Q: The target is an NlpC/P60 family protein from Micrococcales, possibly a single domain of it: MVAPPNGNVVQTAIAFARSQLGKPYVLGGAGPNTWDCSGLTMKAYAYAGVYIGAHSVNDQYYTARNKGQLVSYGAKQAGDLIFWGSGPGDFYHVGIYIGNGQMIAAPTEGDVVKVQSVWGSPWSQVARPSA

The starting binder is a nanobody, numbered sequentially along its chain: QVQLVESGGGLVQAGGSLRLSCAASGATFSRLNMTWFRQAPGKEREFVAAVSSHGRATTYLPSVKGRFTISRDNAKNTVYLQMSSLKPEDTAVYYCGGTRTNSIRDEESFDYWGQGTQVTVSS

Predicted structure:
Amino acid sequence: MVAPPNGNVVQTAIAFARSQLGKPYVLGGAGPNTWDCSGLTMKAYAYAGVYIGAHSVNDQYYTARNKGQLVSYGAKQAGDLIFWGSGPGDFYHVGIYIGNGQMIAAPTEGDVVKVQSVWGSPWSQVARPSA
Amino acid sequence: QVQLVESGGGLVQAGGSLRLSCAASGATFSRLNMTWFRQAPGKEREFVAAVSSHGRATTYLPSVKGRFTISRDNAKNTVYLQMSSLKPEDTAVYYCGGTRTNSIRDEESFDYWGQGTQVTVSS
């Protein structure tokens, strides 16, 4: 069973991500001035004192799996990492869920870090690094 | 296991163009982010351009932006670097590298490297 989330960690990681709103997406970006999707998630949780994996969407999934921190998508909570792709090894995007169907993500080239609705068909599990 | 082989280098006059190719053999090319690096004699290897595994995102060394274009064809397992408006300072051995991470500028993140192809730009 997955441990309950740590609210202080979640609030800290989300606050970090919110402080990056409007900064450009750049492939390979890990701050402070530019971000890609997994760079943002990695640094947001590092700011909260939590290692979630390397600068790699797939490694962040595998790290959560290895720590027993994967939860059904339907049970997602604020702070959870949402994944896109056809499965482990083929994930291409990650965002931080913030509740009410919304997430913070660095979405793609030509765009900025933003709050947006969760779109498309996310993977059937989320990662809960605060657990 | 992935093996990478660069080709397309050569001697070209300033202002000219070359197209470098990096052909991959083995499994999983489509899962790799691909980067071109270059190394001039006596200098450290430097990032030139990267393309994401799905081909939708690219990034460039500022001094080559607008002159070089990176692209990939996952059906042919090949990455390209189209170089135009070449300058003598572009003279270097060009290497392609592949990584499963988004640390596309960090040589230590790369698991796969080609042998390099020489580009020489004469004035």

All structures and outcomes here are computational predictions of the interface, not measurements.

The binder's A57, in CDR2, rests against the target's L27. If we introduce A57V, should we expect the binder to improve?

A: No, expect a decline. Valine keeps L27 and also touches the target's Y25, but its branched side chain may fit less comfortably than a methyl group. The starting design remains the template, the best design so far.

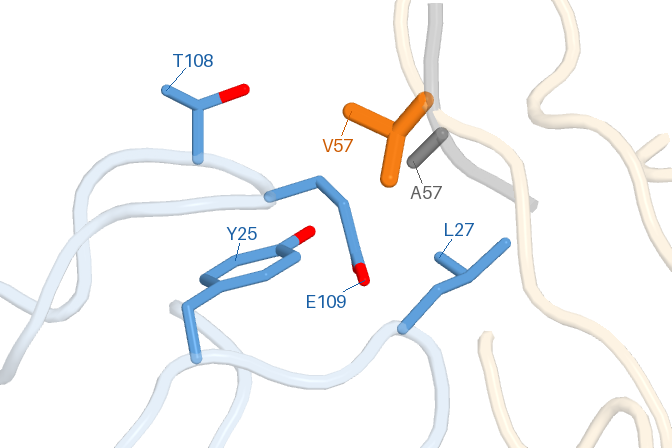
A57V beside the target's Y25, L27, T108 and E109, with the old side chain gray, the new one orange and target residues blue. These views use one predicted model apiece and draw its polar contacts as dashes; the text follows the consensus of the predictions, so the two can differ.

Q: The binder's R31, in CDR1, lies against the target's G89 and forms a salt bridge with D90. In CDR3, R100 grazes the target's S56, S103 its H55, and T101 both. Is R31T/R100T/T101L/S103H predicted to bind more tightly than the template?

A: No, predicted binding is far weaker, with no reliable pose. Losing the salt bridge may contribute, but the substitutions cannot be judged separately.

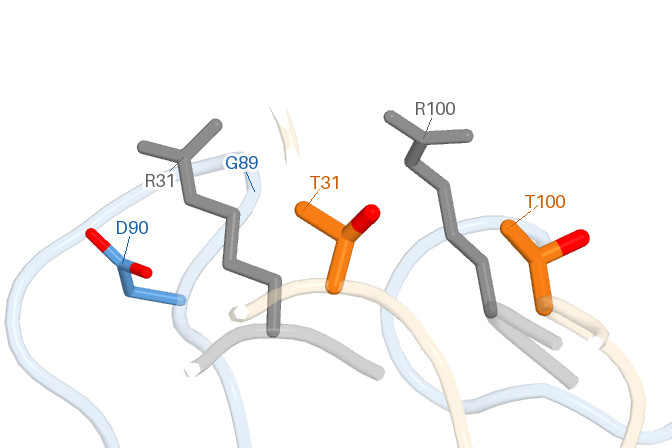
R31T and R100T, shown with the target's G89 and D90.

Q: R31N/R56I/N102H/I104Y also replaces that arginine. The binder's R56, in CDR2, brushes the target's Y92 and E109. In CDR3, N102 packs against the target's D36 and H55, hydrogen-bonding to D36 and, backbone to backbone, to H55, while I104 covers L27 and G28. Which ranks higher, mutant or template?

A: The template, by a wide predicted margin. The mutant's placement is uncertain, perhaps because all three loops change together.

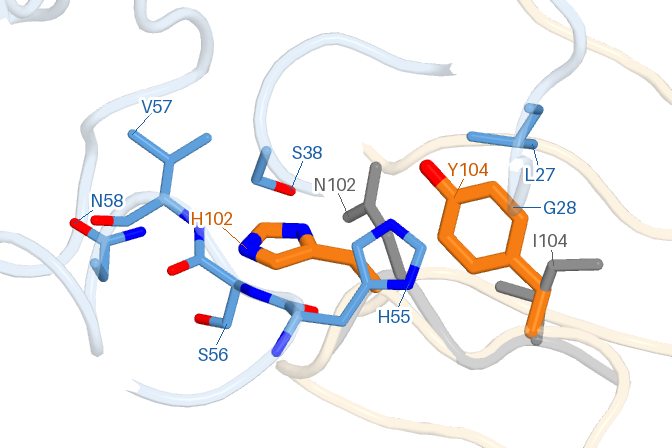
N102H and I104Y, laid onto the template's pose near the target's L27, G28, S38 and H55.

Q: The binder's S109, in CDR3, makes no lasting contact with the target. Should we expect S109A to help?

A: No, expect no meaningful change. Alanine makes no steady contact either, so the hydroxyl seems dispensable. The template keeps serine.

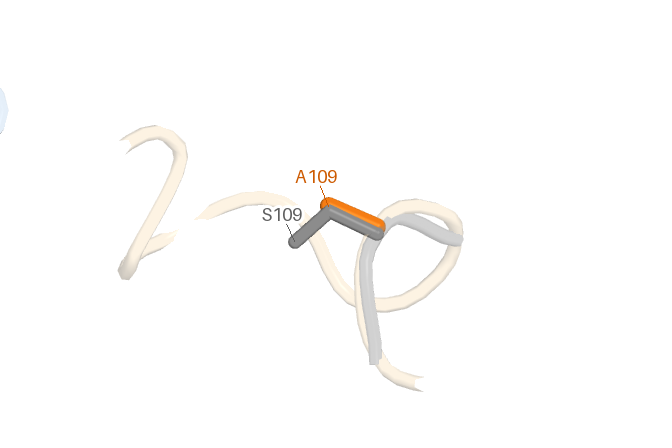
S109A, with no target residue near enough to draw.

Q: The binder's N102 hydrogen-bonds to the target's D36 and H55. Is N102T alone predicted to tighten binding?

A: No, it is predicted to be much weaker, and no dependable pose emerges. Threonine is polar too, but it branches next to the backbone and may lack the reach this site needs.

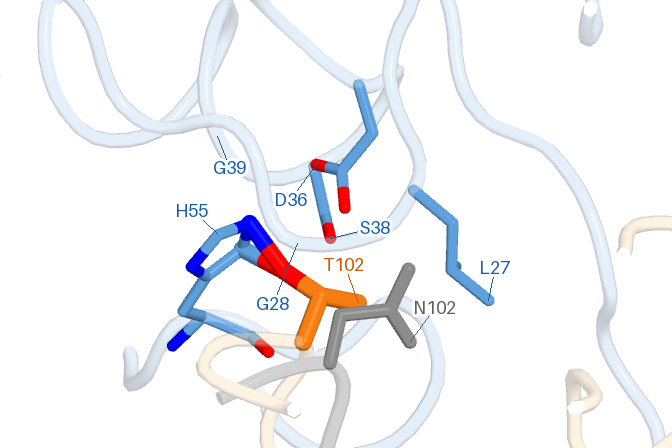
N102T among the target's L27, D36, S38 and H55.

Q: R31Y/S52D/R56Y/T58D replaces the binder's R31, partner of the target's D90, and three CDR2 residues: S52 against the target's L27, R56 near Y92 and E109, and T58 skimming E109. How does it rank against the template?

A: The template is predicted to bind far more strongly, and the mutant cannot be placed with confidence. Removing two arginines and adding two aspartates probably suits this acidic surface poorly, though no single substitution can be blamed.

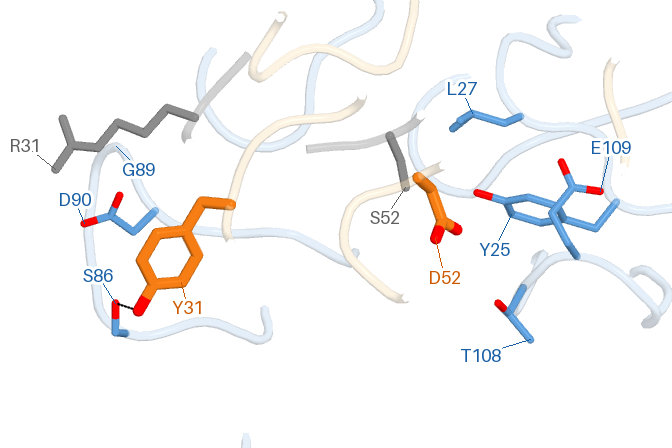
S52D and R31Y, shown with the target's L27, G89, D90 and E109.

Q: The binder's T59, in CDR2, leans on the target's L27. Would we expect an improvement from T59Q?

A: No, expect a steep decline, with no trustworthy pose. A longer, flexible side chain may be unable to reproduce threonine's compact fit against the leucine.

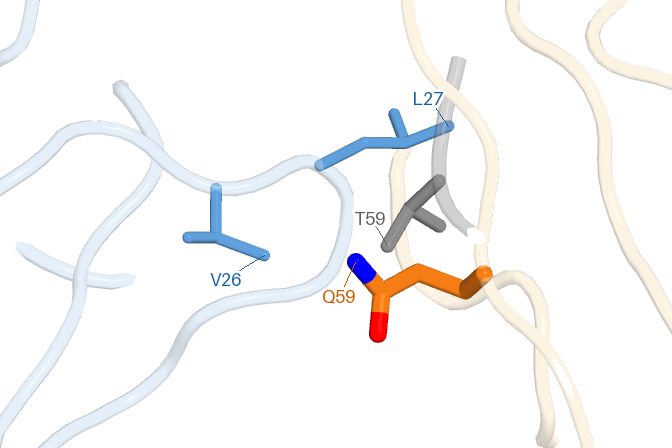
T59Q next to the target's V26 and L27.

Q: The binder's T58 only skims the target's E109. Is T58R predicted to bind more tightly?

A: Yes, predicted binding is tighter. R58 forms a salt bridge with E109 and also hydrogen-bonds to it through the backbone. Arginine's length and positive charge probably turn a glancing contact into an anchor. This mutant becomes the template.

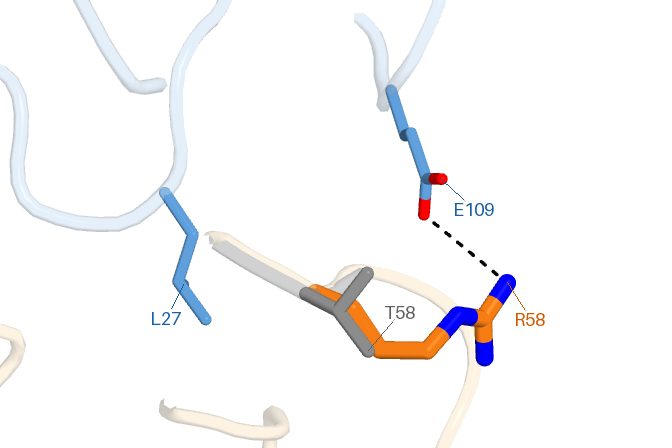
T58R with the target's L27 and E109.

Q: Now take V51D/R58A/T101S/S103R. On the binder, V51 in CDR2 grazes the target's L27, R58 pairs with E109, T101 now rests on S56, and S103 brushes H55. Which binds more strongly, mutant or template?

A: The template is predicted to be far stronger, and the mutant has no reliable pose. Alanine cannot keep the salt bridge, and aspartate at the probably inward-facing position 51 could unsettle the loop, but neither effect is isolated.

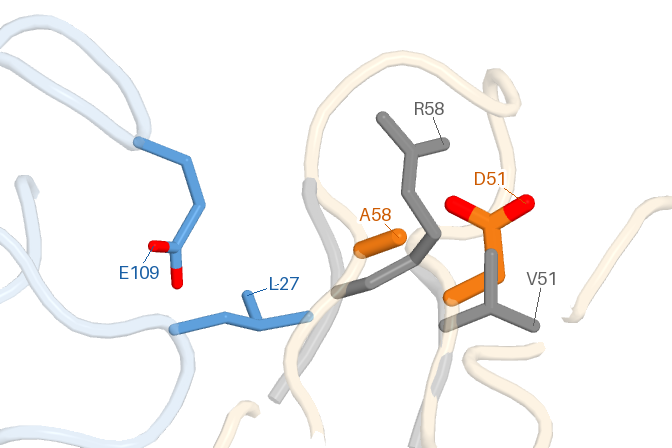
R58A and V51D near the target's L27 and E109.

Q: In this template, the binder's A57 touches the target's Y25 as well as L27. Should we expect A57L to improve things?

A: No, expect a large decline. Leucine keeps both contacts and reaches the target's E109, but the binder's R58 loses its salt bridge and hydrogen bond there, and T101 leaves the target's S56. As with valine, the extra bulk seems not to fit, here apparently shifting the binder.

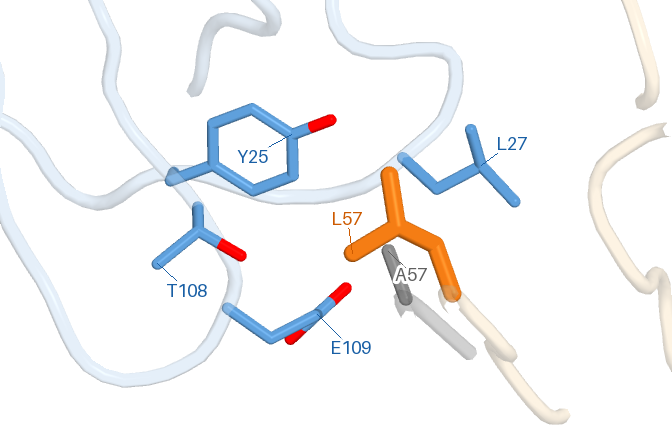
A57L beside the target's Y25, L27, T108 and E109.

Q: The binder's H54, in CDR2, sits against the target's Y92. R100 and S103 lightly touch the target's S56 and H55 respectively, and S109 has no steady partner. Is H54Q/R100S/S103R/S109A predicted to bind more tightly?

A: Yes, it is. Q54 retains Y92, S100 still grazes S56, and A109 stays out of contact. R103 now packs against H55, and the binder's N102 gains a hydrogen bond to the target's S38. CDR3 may be seated better, but the credit cannot be divided, beyond noting that S109A made no real difference alone. All four carry forward in the template.

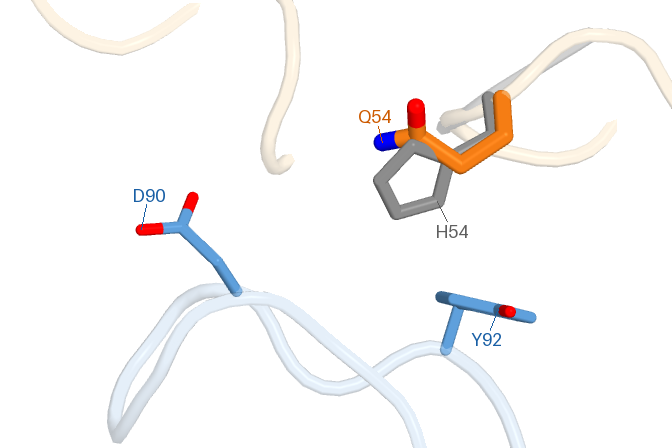
H54Q with the target's D90 and Y92.

Q: The binder's N102 now hydrogen-bonds to the target's D36, S38 and the H55 backbone, and packs against D36 and H55. How does N102Y rank against the template?

A: The mutant appears stronger in the predictions and becomes the template. Tyrosine gives up the hydrogen bonds to D36 and S38 but keeps the backbone link to H55. It packs against the target's L27, D36, H55 and V57 and hydrogen-bonds to the backbone of Y92. The ring probably fills space that asparagine left empty, with its hydroxyl securing the far end.

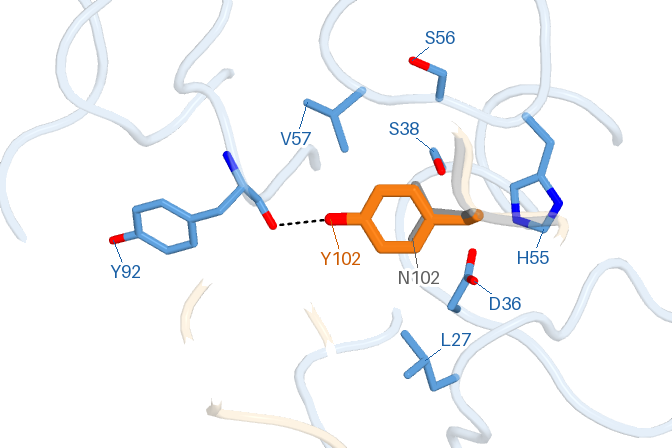
N102Y among the target's L27, D36, H55, V57 and Y92.

Q: The binder's R31 lies against the target's G89 and D90, with its salt bridge to D90 intact. If we introduce R31H, should we expect a gain?

A: No, expect a decline. Histidine touches both residues and hydrogen-bonds to D90 and the G89 backbone. It is mostly uncharged, however, and those bonds apparently do not make up for the salt bridge.

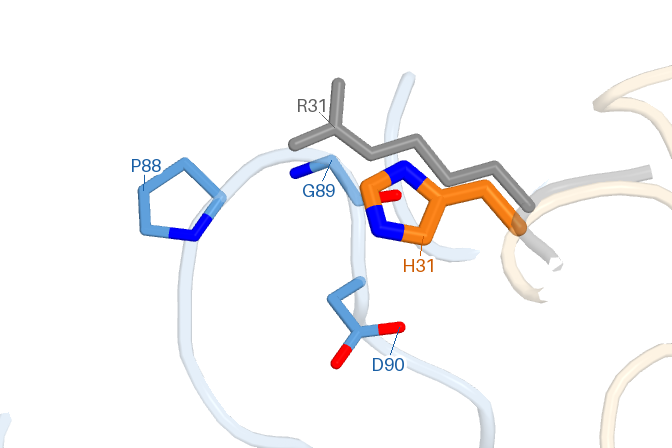
R31H beside the target's P88, G89 and D90.

Q: The binder's Y102 contacts the target's L27, D36, H55, V57 and Y92. Is Y102M predicted to bind more tightly?

A: No, predicted binding is far weaker. Methionine keeps L27 and H55, including the backbone bond, but loses D36, V57 and the hydrogen bond to Y92. The binder's I104 also slips off L27. Hydrophobic bulk alone seems a poor replacement for a rigid ring with a polar tip.

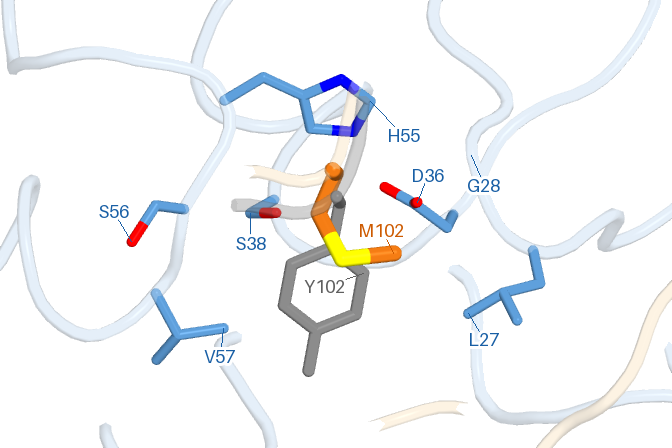
Y102M among the target's L27, D36, H55 and V57.

Q: The binder's S52 sits against the target's L27. Which ranks higher, S52F or the template?

A: The template, with a much stronger prediction. The mutant yields no credible pose. Phenylalanine would suit a leucine chemically, but there is probably no room for its ring.

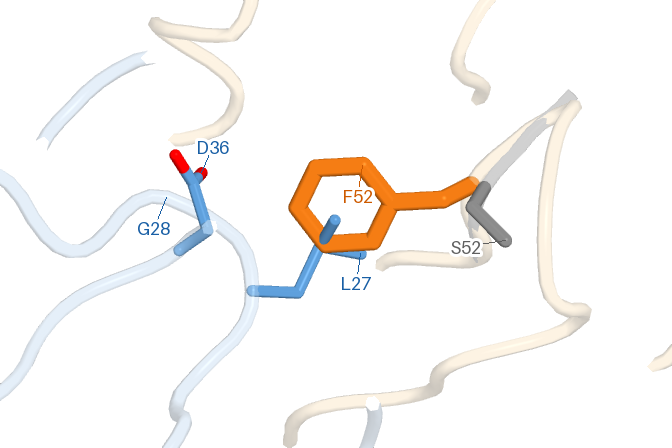
S52F, laid onto the template's pose near the target's L27, G28 and D36.

Q: The binder's R56 now packs against the target's Y92 and hydrogen-bonds to it. Should we expect R56P to improve the binder?

A: No, expect a sharp decline. Proline loses Y92 and merely brushes the target's T108, although the binder's Y102 picks up a contact with the target's C37. Proline cannot donate a hydrogen bond, and its constrained backbone may reshape CDR2.

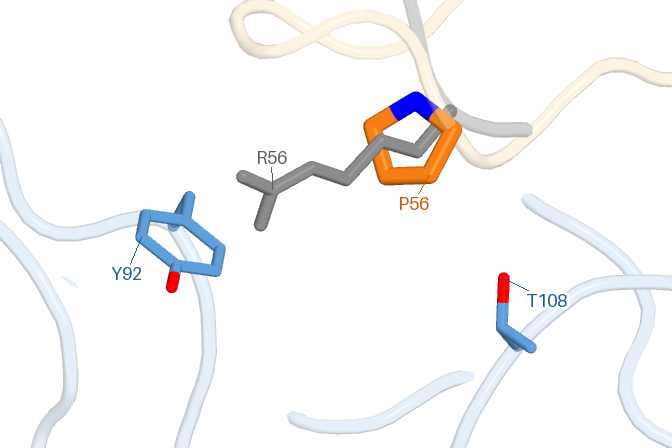
R56P with the target's Y92 and T108.

Q: The binder's T59 still leans on the target's L27. Is T59L predicted to tighten binding?

A: No, predicted binding is much weaker, and the pose is uncertain. Since polar glutamine and nonpolar leucine both fare badly, threonine's size and shape probably matter more than hydrophobicity.

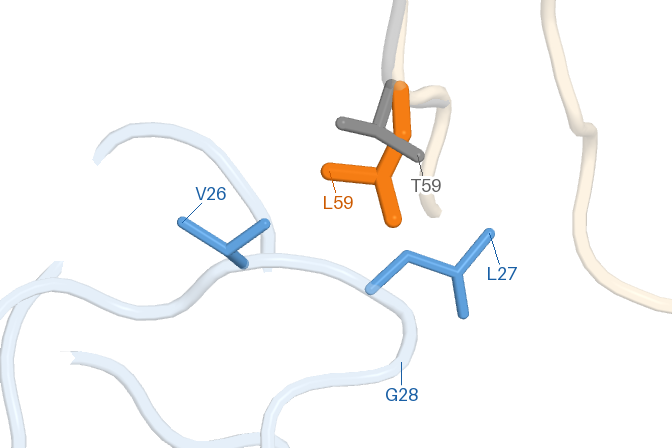
T59L, laid onto the template's pose near the target's V26, L27 and G28.

Q: Which design is best overall?

A: The one carrying H54Q/T58R/R100S/N102Y/S103R/S109A. It has a confidently modelled interface and is predicted to bind far better than the start: QVQLVESGGGLVQAGGSLRLSCAASGATFSRLNMTWFRQAPGKEREFVAAVSSQGRARTYLPSVKGRFTISRDNAKNTVYLQMSSLKPEDTAVYYCGGTSTYRIRDEEAFDYWGQGTQVTVSS

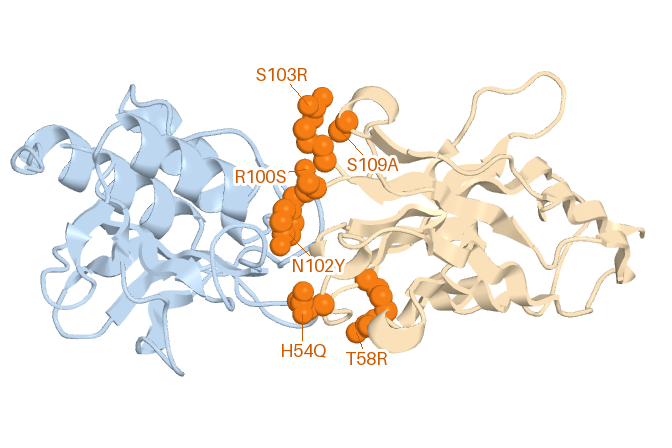
The final complex, with the target pale blue, the binder pale orange and side chains that differ from the start as orange spheres.

Q: What does this target want from a binder?

A: The predictions favor a close fit around the target's L27, supplied by the binder's compact S52, A57 and T59, along with I104 and a hydrogen bond from R105 to the L27 backbone. They favor tyrosine at binder position 102, pairing with the target's H55 backbone and reaching V57 and Y92. They also favor arginines at 31 and 58 for the target's acidic D90 and E109, and at 56 for its Y92. The binder's Q54, T101 and R103 add packing, though none is tested alone.

The predictions argue against larger side chains at binder positions 52, 57 and 59, threonine or methionine at 102, proline at 56, and giving up the salt bridges. An added contact does not appear to pay when it costs an existing anchor.